Engineer: An aspartate on one of the target's helices sits ringed by nanobody side chains. The target is a response regulator receiver domain-containing protein from Citreimonas salinaria, possibly just one domain of it.

Target sequence: MRNVGTTSVLILDDEVIVALDLAQTVEDAGFSVSGPFHAAAPALQAIEQAPPRAAILDVNLGGQKTSRDVAALLSDMDVPFIFLTGYDVSGSDVLEAFPAVERVSKPVDMVGLIGWVQKTVVR

Starting nanobody, numbered sequentially along the chain: QVQLQESGGGLVQPGGSLRLSCAASGFTSSIIFMRWYRQAPGEEREFVAFIFRGSGRTNYADSVKGRFTISRDNGKNTLYLQMNSLKPEDTAVYFCVANVLDVEPSWGQGTQVTVSS

Structure prediction before any mutation:
């Protein structure tokens, strides 16, 4: 029986290669991954079934869509999350709606990101 | 479009109970989850509780755990908040909120709850 535990980290990023790199990095650090997801709908469904311990959310999900709904849900569930920000300005309304949430610009400092995950999940 | 109407607010003494209701109408099948928020005078809106439309899984703010219970009817078109052991700190306008994917959330008009001796 696989032990997936309560230490899952949800990953949401519409850029497939970025999402896979994030997932690999999180798994290499010893955490399970929920996803990675590339759109809000499947991420929301997964959270309903099994809330993660933490999440890594790209703000911009392509096609003028954002991670706003996922962030709102995680915030209401008191699940900590961090935003990844890209080079464009889309999604600034989302960042303003969650001013206390930590942000990391792309390209991602993976050492810093894993440090945040370890501090957040183990706490 | 989803429309929300809260009811059940009022004046109650500390230790008392109230039950809030929120009736949802319009395109209610598009709702992902529903929430209660509250706002005291001069403060920002504060999360209280949510319930998923599908699974019925719930969550509560720490300040209300064990005292408040969120629920819904079988049709999932009416949201309830049972508030027990009320404290003066619970005084606020209570809002029903419905989230629809990729659209701004729908908010009700609010119902006033006042806890005072």
């Amino acid at each position: 029986m696989r032990n997936v535990g309560t230490t899952s980290v949800l990953i949401l990023d519409d850029e497939v290669i970025v999402a896979l790199d994030l997932a690999q990095t999180v798994e290499d650090a010893g955490f399970s991954v929920s996803g990675p997801f590339h759109a809000a709908a499947p991420a929301l469904q997964a959270i309903e079934q099994a809330p993660p311990r933490a999440a890594i959310l790209d703000v911009n999900l392509g096609g003028q869509k954002t991670s706003r709904d996922v962030a709102a849900l995680l915030s209401d569930m008191d699940v900590p999350f961090i935003f990844l920000t890209g080079y464009d300005v889309s999604g600034s309304d989302v960042l303003e709606a969650f001013p206390a949430v930590e942000r990391v610009s792309k390209p991602v400092d993976m050492v810093g990101l894993i440090g945040w995950v370890q501090k957040t999940v183990v706490r | 479009q989803v429309q929300l109407q809260e009811s059940g607010g009022g004046l109650v003494q500390p230790g008392g109970s109230l039950r809030l209701s929120c009736a949802a109408s319009g395109f209610t099948s598009s709702i992902i989850f529903m929430r209660w928020y509250r706002q005291a005078p001069g403060e920002e809106r504060e999360f209280v509780a949510f319930i998923f439309r599908g699974s019925g899984r719930t969550n509560y703010a720490d300040s209300v755990k064990g005292r408040f219970t969120i629920s819904r009817d079988n049709g999932k078109n009416t949201l309830y908040l049972q508030m027990n052991s009320l404290k003066p700190e619970d005084t606020a306008v209570y809002f029903c909120v419905a989230n629809v994917l990729d659209v701004e959330p729908s908010w009700g008009q609010g119902t006033q709850v006042t806890v005072s001796s």

What surrounds that aspartate?

Analyst: Every structure and binding effect here is a computer prediction, with nothing measured. The aspartate is target D76. It forms a salt bridge with binder R35, hydrogen-bonds with Y37 and N59, and lies against F47 and F50. Nearby, binder F33, F50 and F52 cover target L73, while CDR2 meets target E48 and CDR3 reaches A41, K65 and D69.

Engineer: What happens with F33I and R35K in CDR1, plus F52H in CDR2?

Analyst: The variant is inferior to the start by the score, and it cannot be placed reliably on the target. Both phenylalanines originally rest on target L73, with F52 also against E48, and R35 pairs with D76. Less hydrophobic cover or lysine's different geometry could be responsible, but the effects can't be separated.

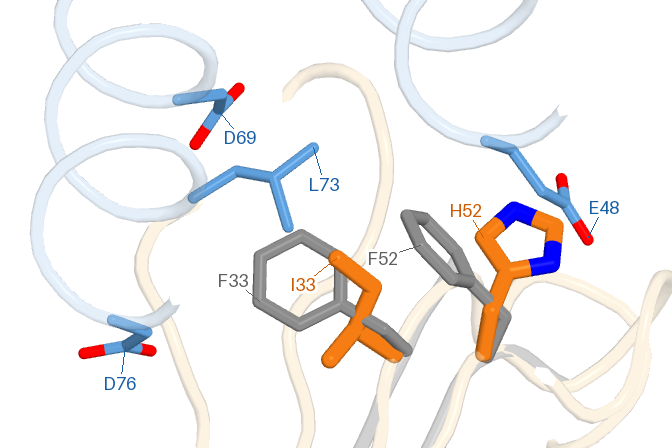
F52H and F33I near target E48, D69, L73 and D76, overlaid on the earlier pose, with old side chains gray, new ones orange and target residues blue. Here and below, any dashes link polar atoms that lie close in one sampled model; only those that persist from model to model count as bonds in the text.

Engineer: And R57S and N59T in CDR2, with L101A in CDR3?

Analyst: That set is computed to be unfavorable, with no dependable pose. In the start, binder R57 and N59 hydrogen-bond to the backbone of target E48 and D76, respectively, and L101 leans on A41. The smaller replacements may fall short of those partners.

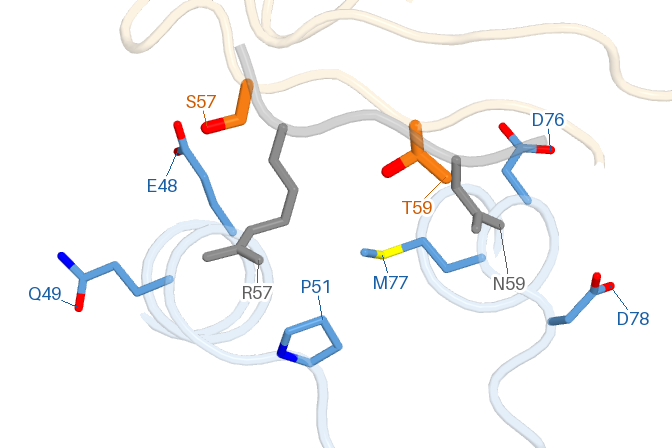
R57S and N59T beside target E48, Q49, D76 and M77.

Engineer: What about T28I in CDR1?

Analyst: It is superior by the score and becomes the current lead. Neither threonine nor isoleucine keeps a steady hold on the target, so the contacts don't explain the gain.

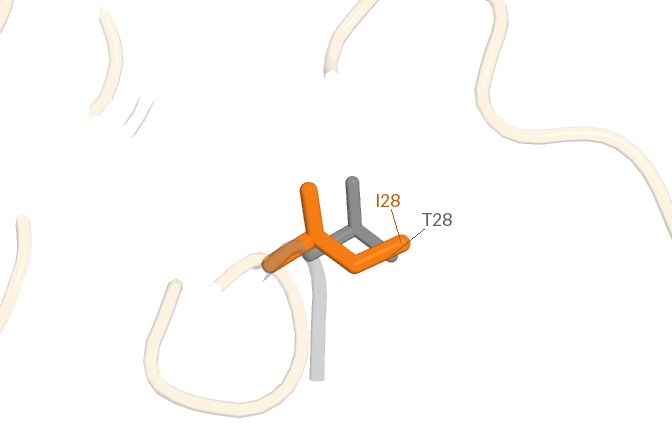
T28I, with no target residue close enough to draw.

Engineer: How does V100A in CDR3 compare with the current lead?

Analyst: It is inferior by the score, and its placement is uncertain. Binder V100 only grazes target D69, which offers little explanation.

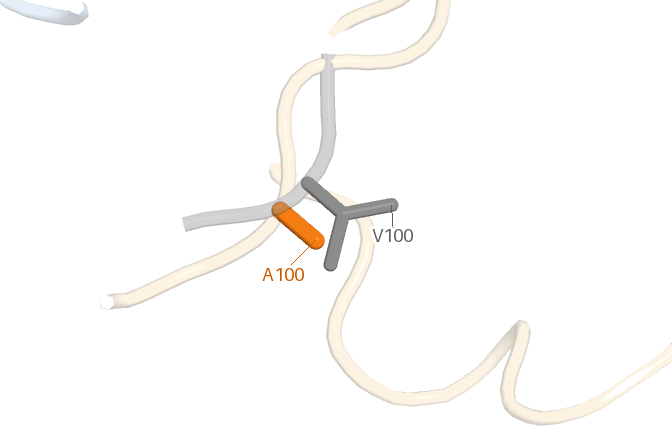
V100A, with no target residue within drawing range.

Engineer: And R57Y?

Analyst: The substitution is computed to be unfavorable, and no clear binding mode emerges. Binder R57 donates a hydrogen bond to the backbone of target E48. A rigid aromatic ring may fit that polar edge less well than a flexible chain.

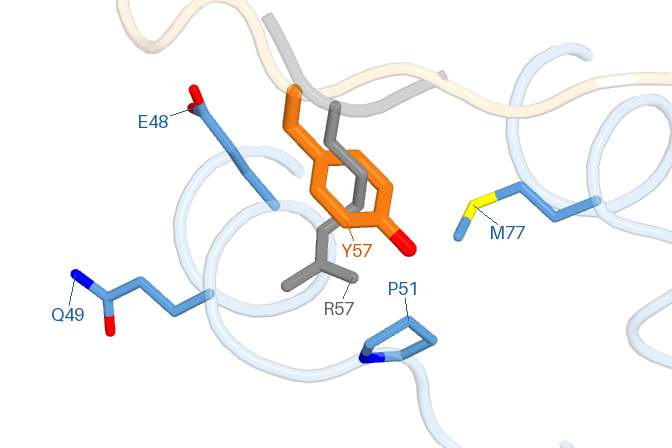
R57Y near target E48, Q49, P51 and M77.

Engineer: Take G54R in CDR2, with V100A and V103E in CDR3.

Analyst: By the score, this variant is far inferior, and its pose is unresolved. In the current lead, G54 skims target E48, V100 skims D69, and V103 makes a backbone hydrogen bond to R68. V100A is already unfavorable alone, but the share of each substitution here is unknown.

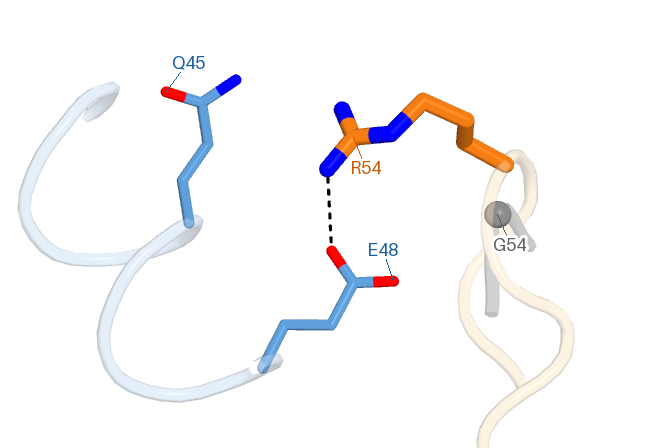
G54R near target Q45 and E48.

Engineer: What about R57N with E104P in CDR3?

Analyst: The pair is computed to be favorable, and both join T28I in the current lead. Binder N57 merely brushes target E48, where arginine made a hydrogen bond, and P104 gives up glutamate's salt bridge with target R68. Lost contacts don't account for a gain. Proline might stiffen CDR3 usefully, though that is only an inference.

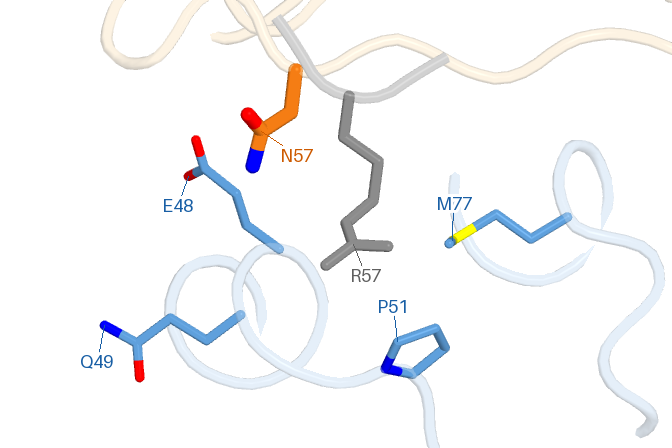
R57N beside target E48, Q49, P51 and M77.

Engineer: How do R53I, G54R and N57R fare, all in CDR2?

Analyst: Together they are superior by the score, so all are carried forward. Binder R57 regains the hydrogen bond to target E48's backbone and also rests against that residue. R54 lightly touches E48, which glycine did not steadily reach, and position 53 stays off the target. Positive charge near a glutamate plausibly helps, although no substitution is isolated.

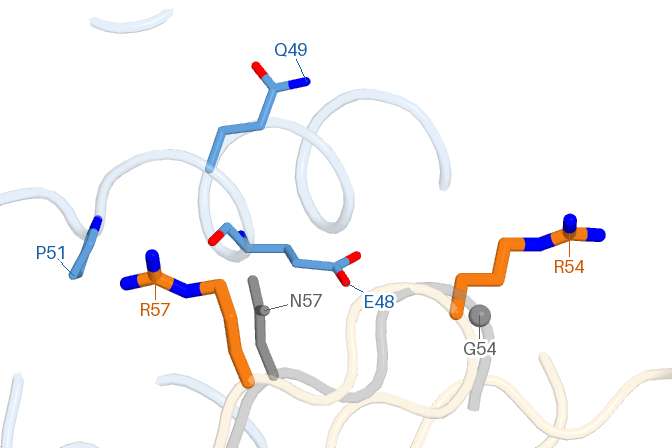
N57R and G54R near target E48, Q49 and P51.

Engineer: And I32V in CDR1, together with R57K, V100A and V103E?

Analyst: This combination is computed to be favorable and becomes the current lead. Binder K57 hydrogen-bonds to the backbone of both target E48 and Q49, where arginine bonded only to E48. Position 32 still grazes target L44, positions 100 and 103 still graze D69, and binder D102 loses its backbone hydrogen bond to D69. Lysine's added bond may contribute. V100A and V103E both appeared in an inferior variant earlier, so their effect seems to depend on context, or is outweighed here.

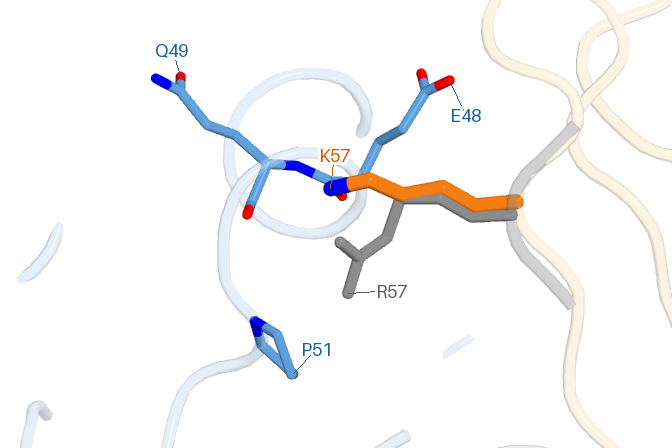
R57K beside target E48, Q49 and P51.

Engineer: What do K57I and P104I do?

Analyst: They make the design inferior by the score. Isoleucine's side chain cannot donate hydrogen bonds, so binder position 57 trades its bonds to target E48 and Q49 for a faint touch on E48. Position 104 has no steady contact either way, though losing proline could also matter.

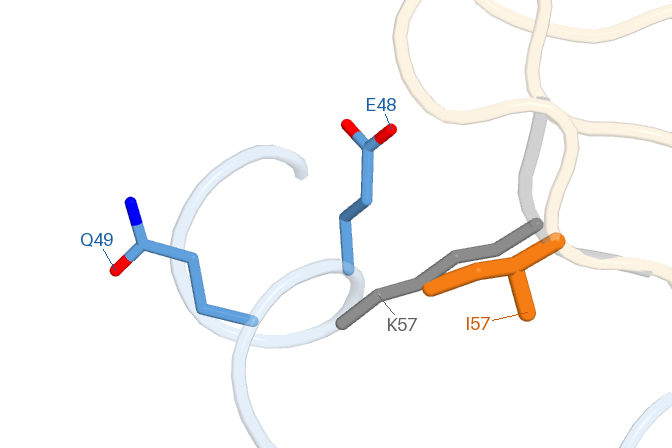
K57I near target E48 and Q49.

Engineer: Consider S55Y in CDR2 with N99L in CDR3.

Analyst: The result is computed to be strongly unfavorable, without a trustworthy pose. Binder S55 nestles against target E48, hydrogen-bonding through both backbone and side chain, and N99 hydrogen-bonds to target D69. Tyrosine may be too bulky for serine's spot, and leucine has no polar group to offer an aspartate.

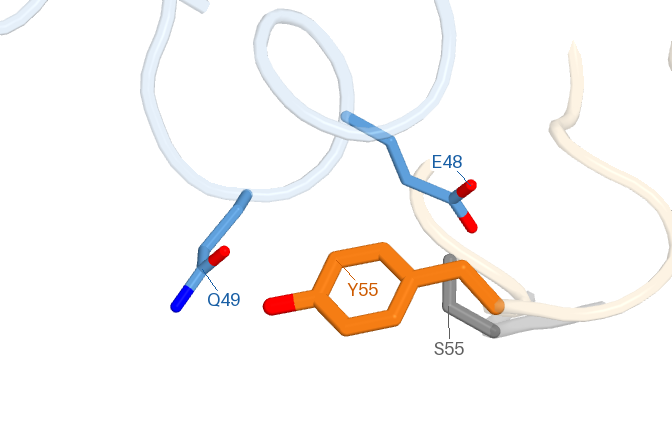
S55Y near target E48 and Q49, overlaid on the earlier pose.

Engineer: And P104Y alone?

Analyst: It is far inferior by the score, and the model cannot settle on a placement. Binder P104 has no lasting target contact, so no lost interaction explains this. Loop shape, or the bulk of the new ring, may be the cause.

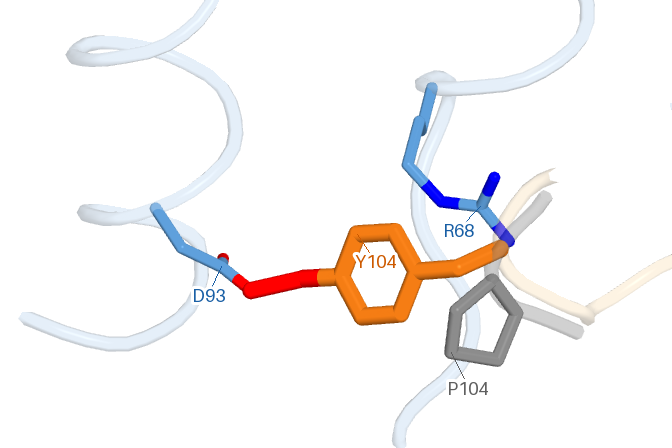
P104Y near target R68 and D93.

Engineer: What about F52L, R54M and N59T?

Analyst: These are computed to be highly unfavorable together, and the pose becomes doubtful. In the current lead, F52 lies against target E48 and L73, R54 now forms a salt bridge with E48, and N59 bonds to D76's backbone. The variant removes a ring, a charge and an amide at once, and any of them could matter.

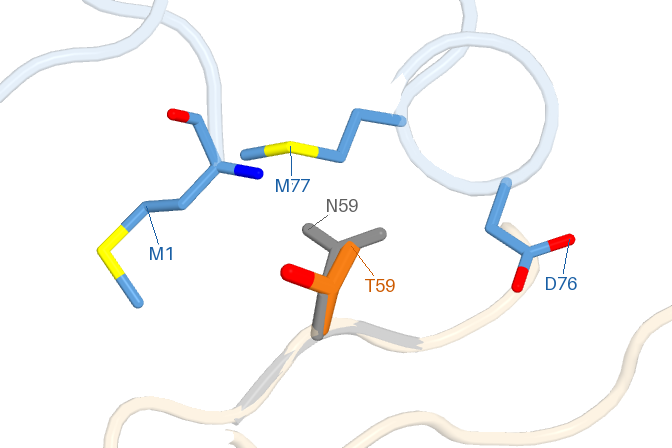
N59T near target M1, D76 and M77, overlaid on the earlier pose.

Engineer: How about F50Y and T58P in CDR2, plus P104R?

Analyst: The score puts this variant far below the current lead. Binder Y50 keeps phenylalanine's contacts with target L73, D76 and M77, and position 58 remains away from the target. R104 gains a salt bridge with target D93 but sits close to the likewise positive R68. That repulsion, a poorly accommodated hydroxyl at 50 or backbone strain from proline at 58 might outweigh the new bridge.

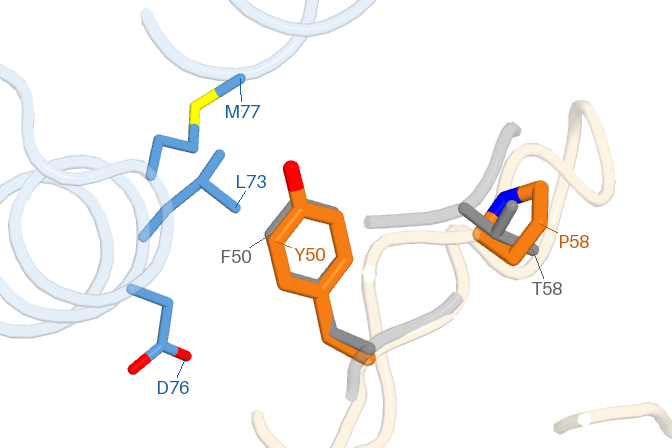
F50Y and T58P with target L73, D76 and M77.

Engineer: And R35Q, K57H and A100Y?

Analyst: They are computed to be very unfavorable, with no reliable docked position. Glutamine lacks the charge that binder R35 pairs with target D76. Histidine is shorter than K57, which reaches the backbone of E48 and Q49, and tyrosine adds bulk where A100 just meets D69. Each is a possible cause.

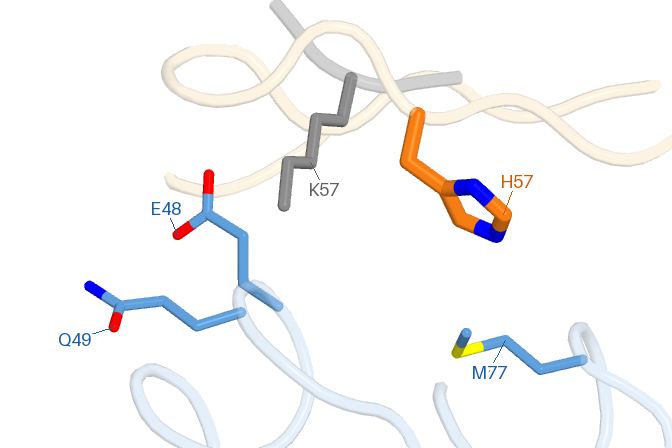
K57H near target E48, Q49 and M77.

Engineer: What happens with F50M, N59H and A100N?

Analyst: That variant is far inferior by the score. Binder M50 touches only target L73, losing the ring's contact with D76 and M77. H59 rests on M77 instead of bonding to D76's backbone. N100 still grazes target D69, and binder D102 recovers its backbone hydrogen bond there, which apparently cannot offset the thinner contact around D76.

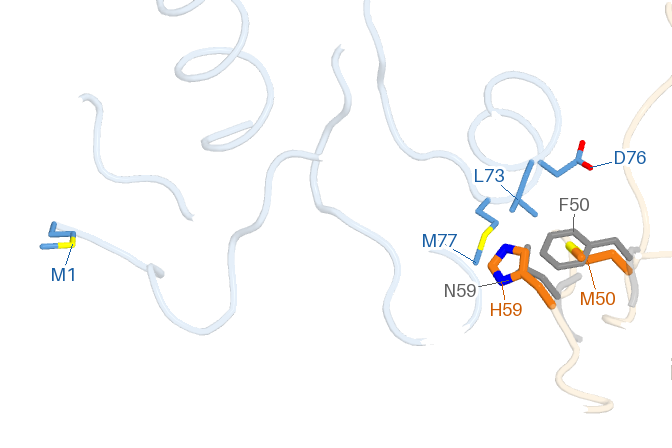
F50M and N59H near target M1, L73, D76 and M77.

Engineer: Which design comes out best overall?

Analyst: The one carrying T28I, I32V, R53I, G54R, R57K, V100A, V103E and E104P. It is far superior to the start by the score, though its predicted interface is only moderately confident and real binding is unknown.

Final sequence: QVQLQESGGGLVQPGGSLRLSCAASGFISSIVFMRWYRQAPGEEREFVAFIFIRSGKTNYADSVKGRFTISRDNGKNTLYLQMNSLKPEDTAVYFCVANALDEPPSWGQGTQVTVSS

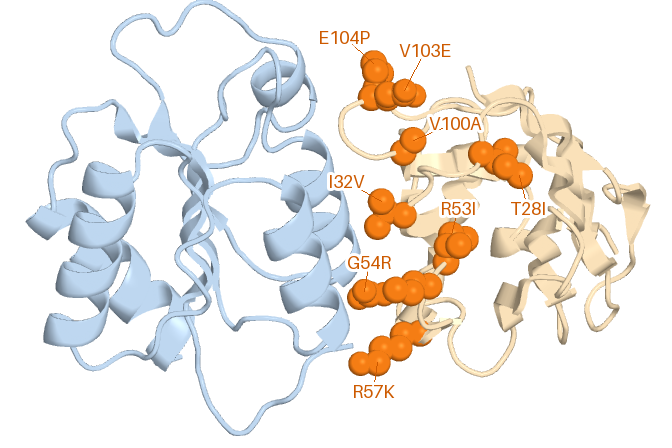
The whole final complex, with the target pale blue, the binder pale orange and side chains that differ from the start as orange spheres.

Engineer: So what does this target want from a binder?

Analyst: The predictions favor keeping binder F33, F50 and F52 over target L73, and surrounding target D76 with positive R35, hydrogen-bonding Y37 and N59, and aromatic F47. Around target E48 and Q49, they favor a small polar S55 flanked by flexible, positive R54 and K57. In CDR3, the best design has polar N99 at target D69, hydrophobic L101 on A41, acidic D102 at K65 and P105 against R68, with proline also preferred at 104.

They disfavor tyrosine at 57 or 104, each tested alone. Evidence from grouped substitutions also argues against trimming the aromatic cluster, removing the polar partners of target D76, E48 and D69, or placing positive charge beside target R68.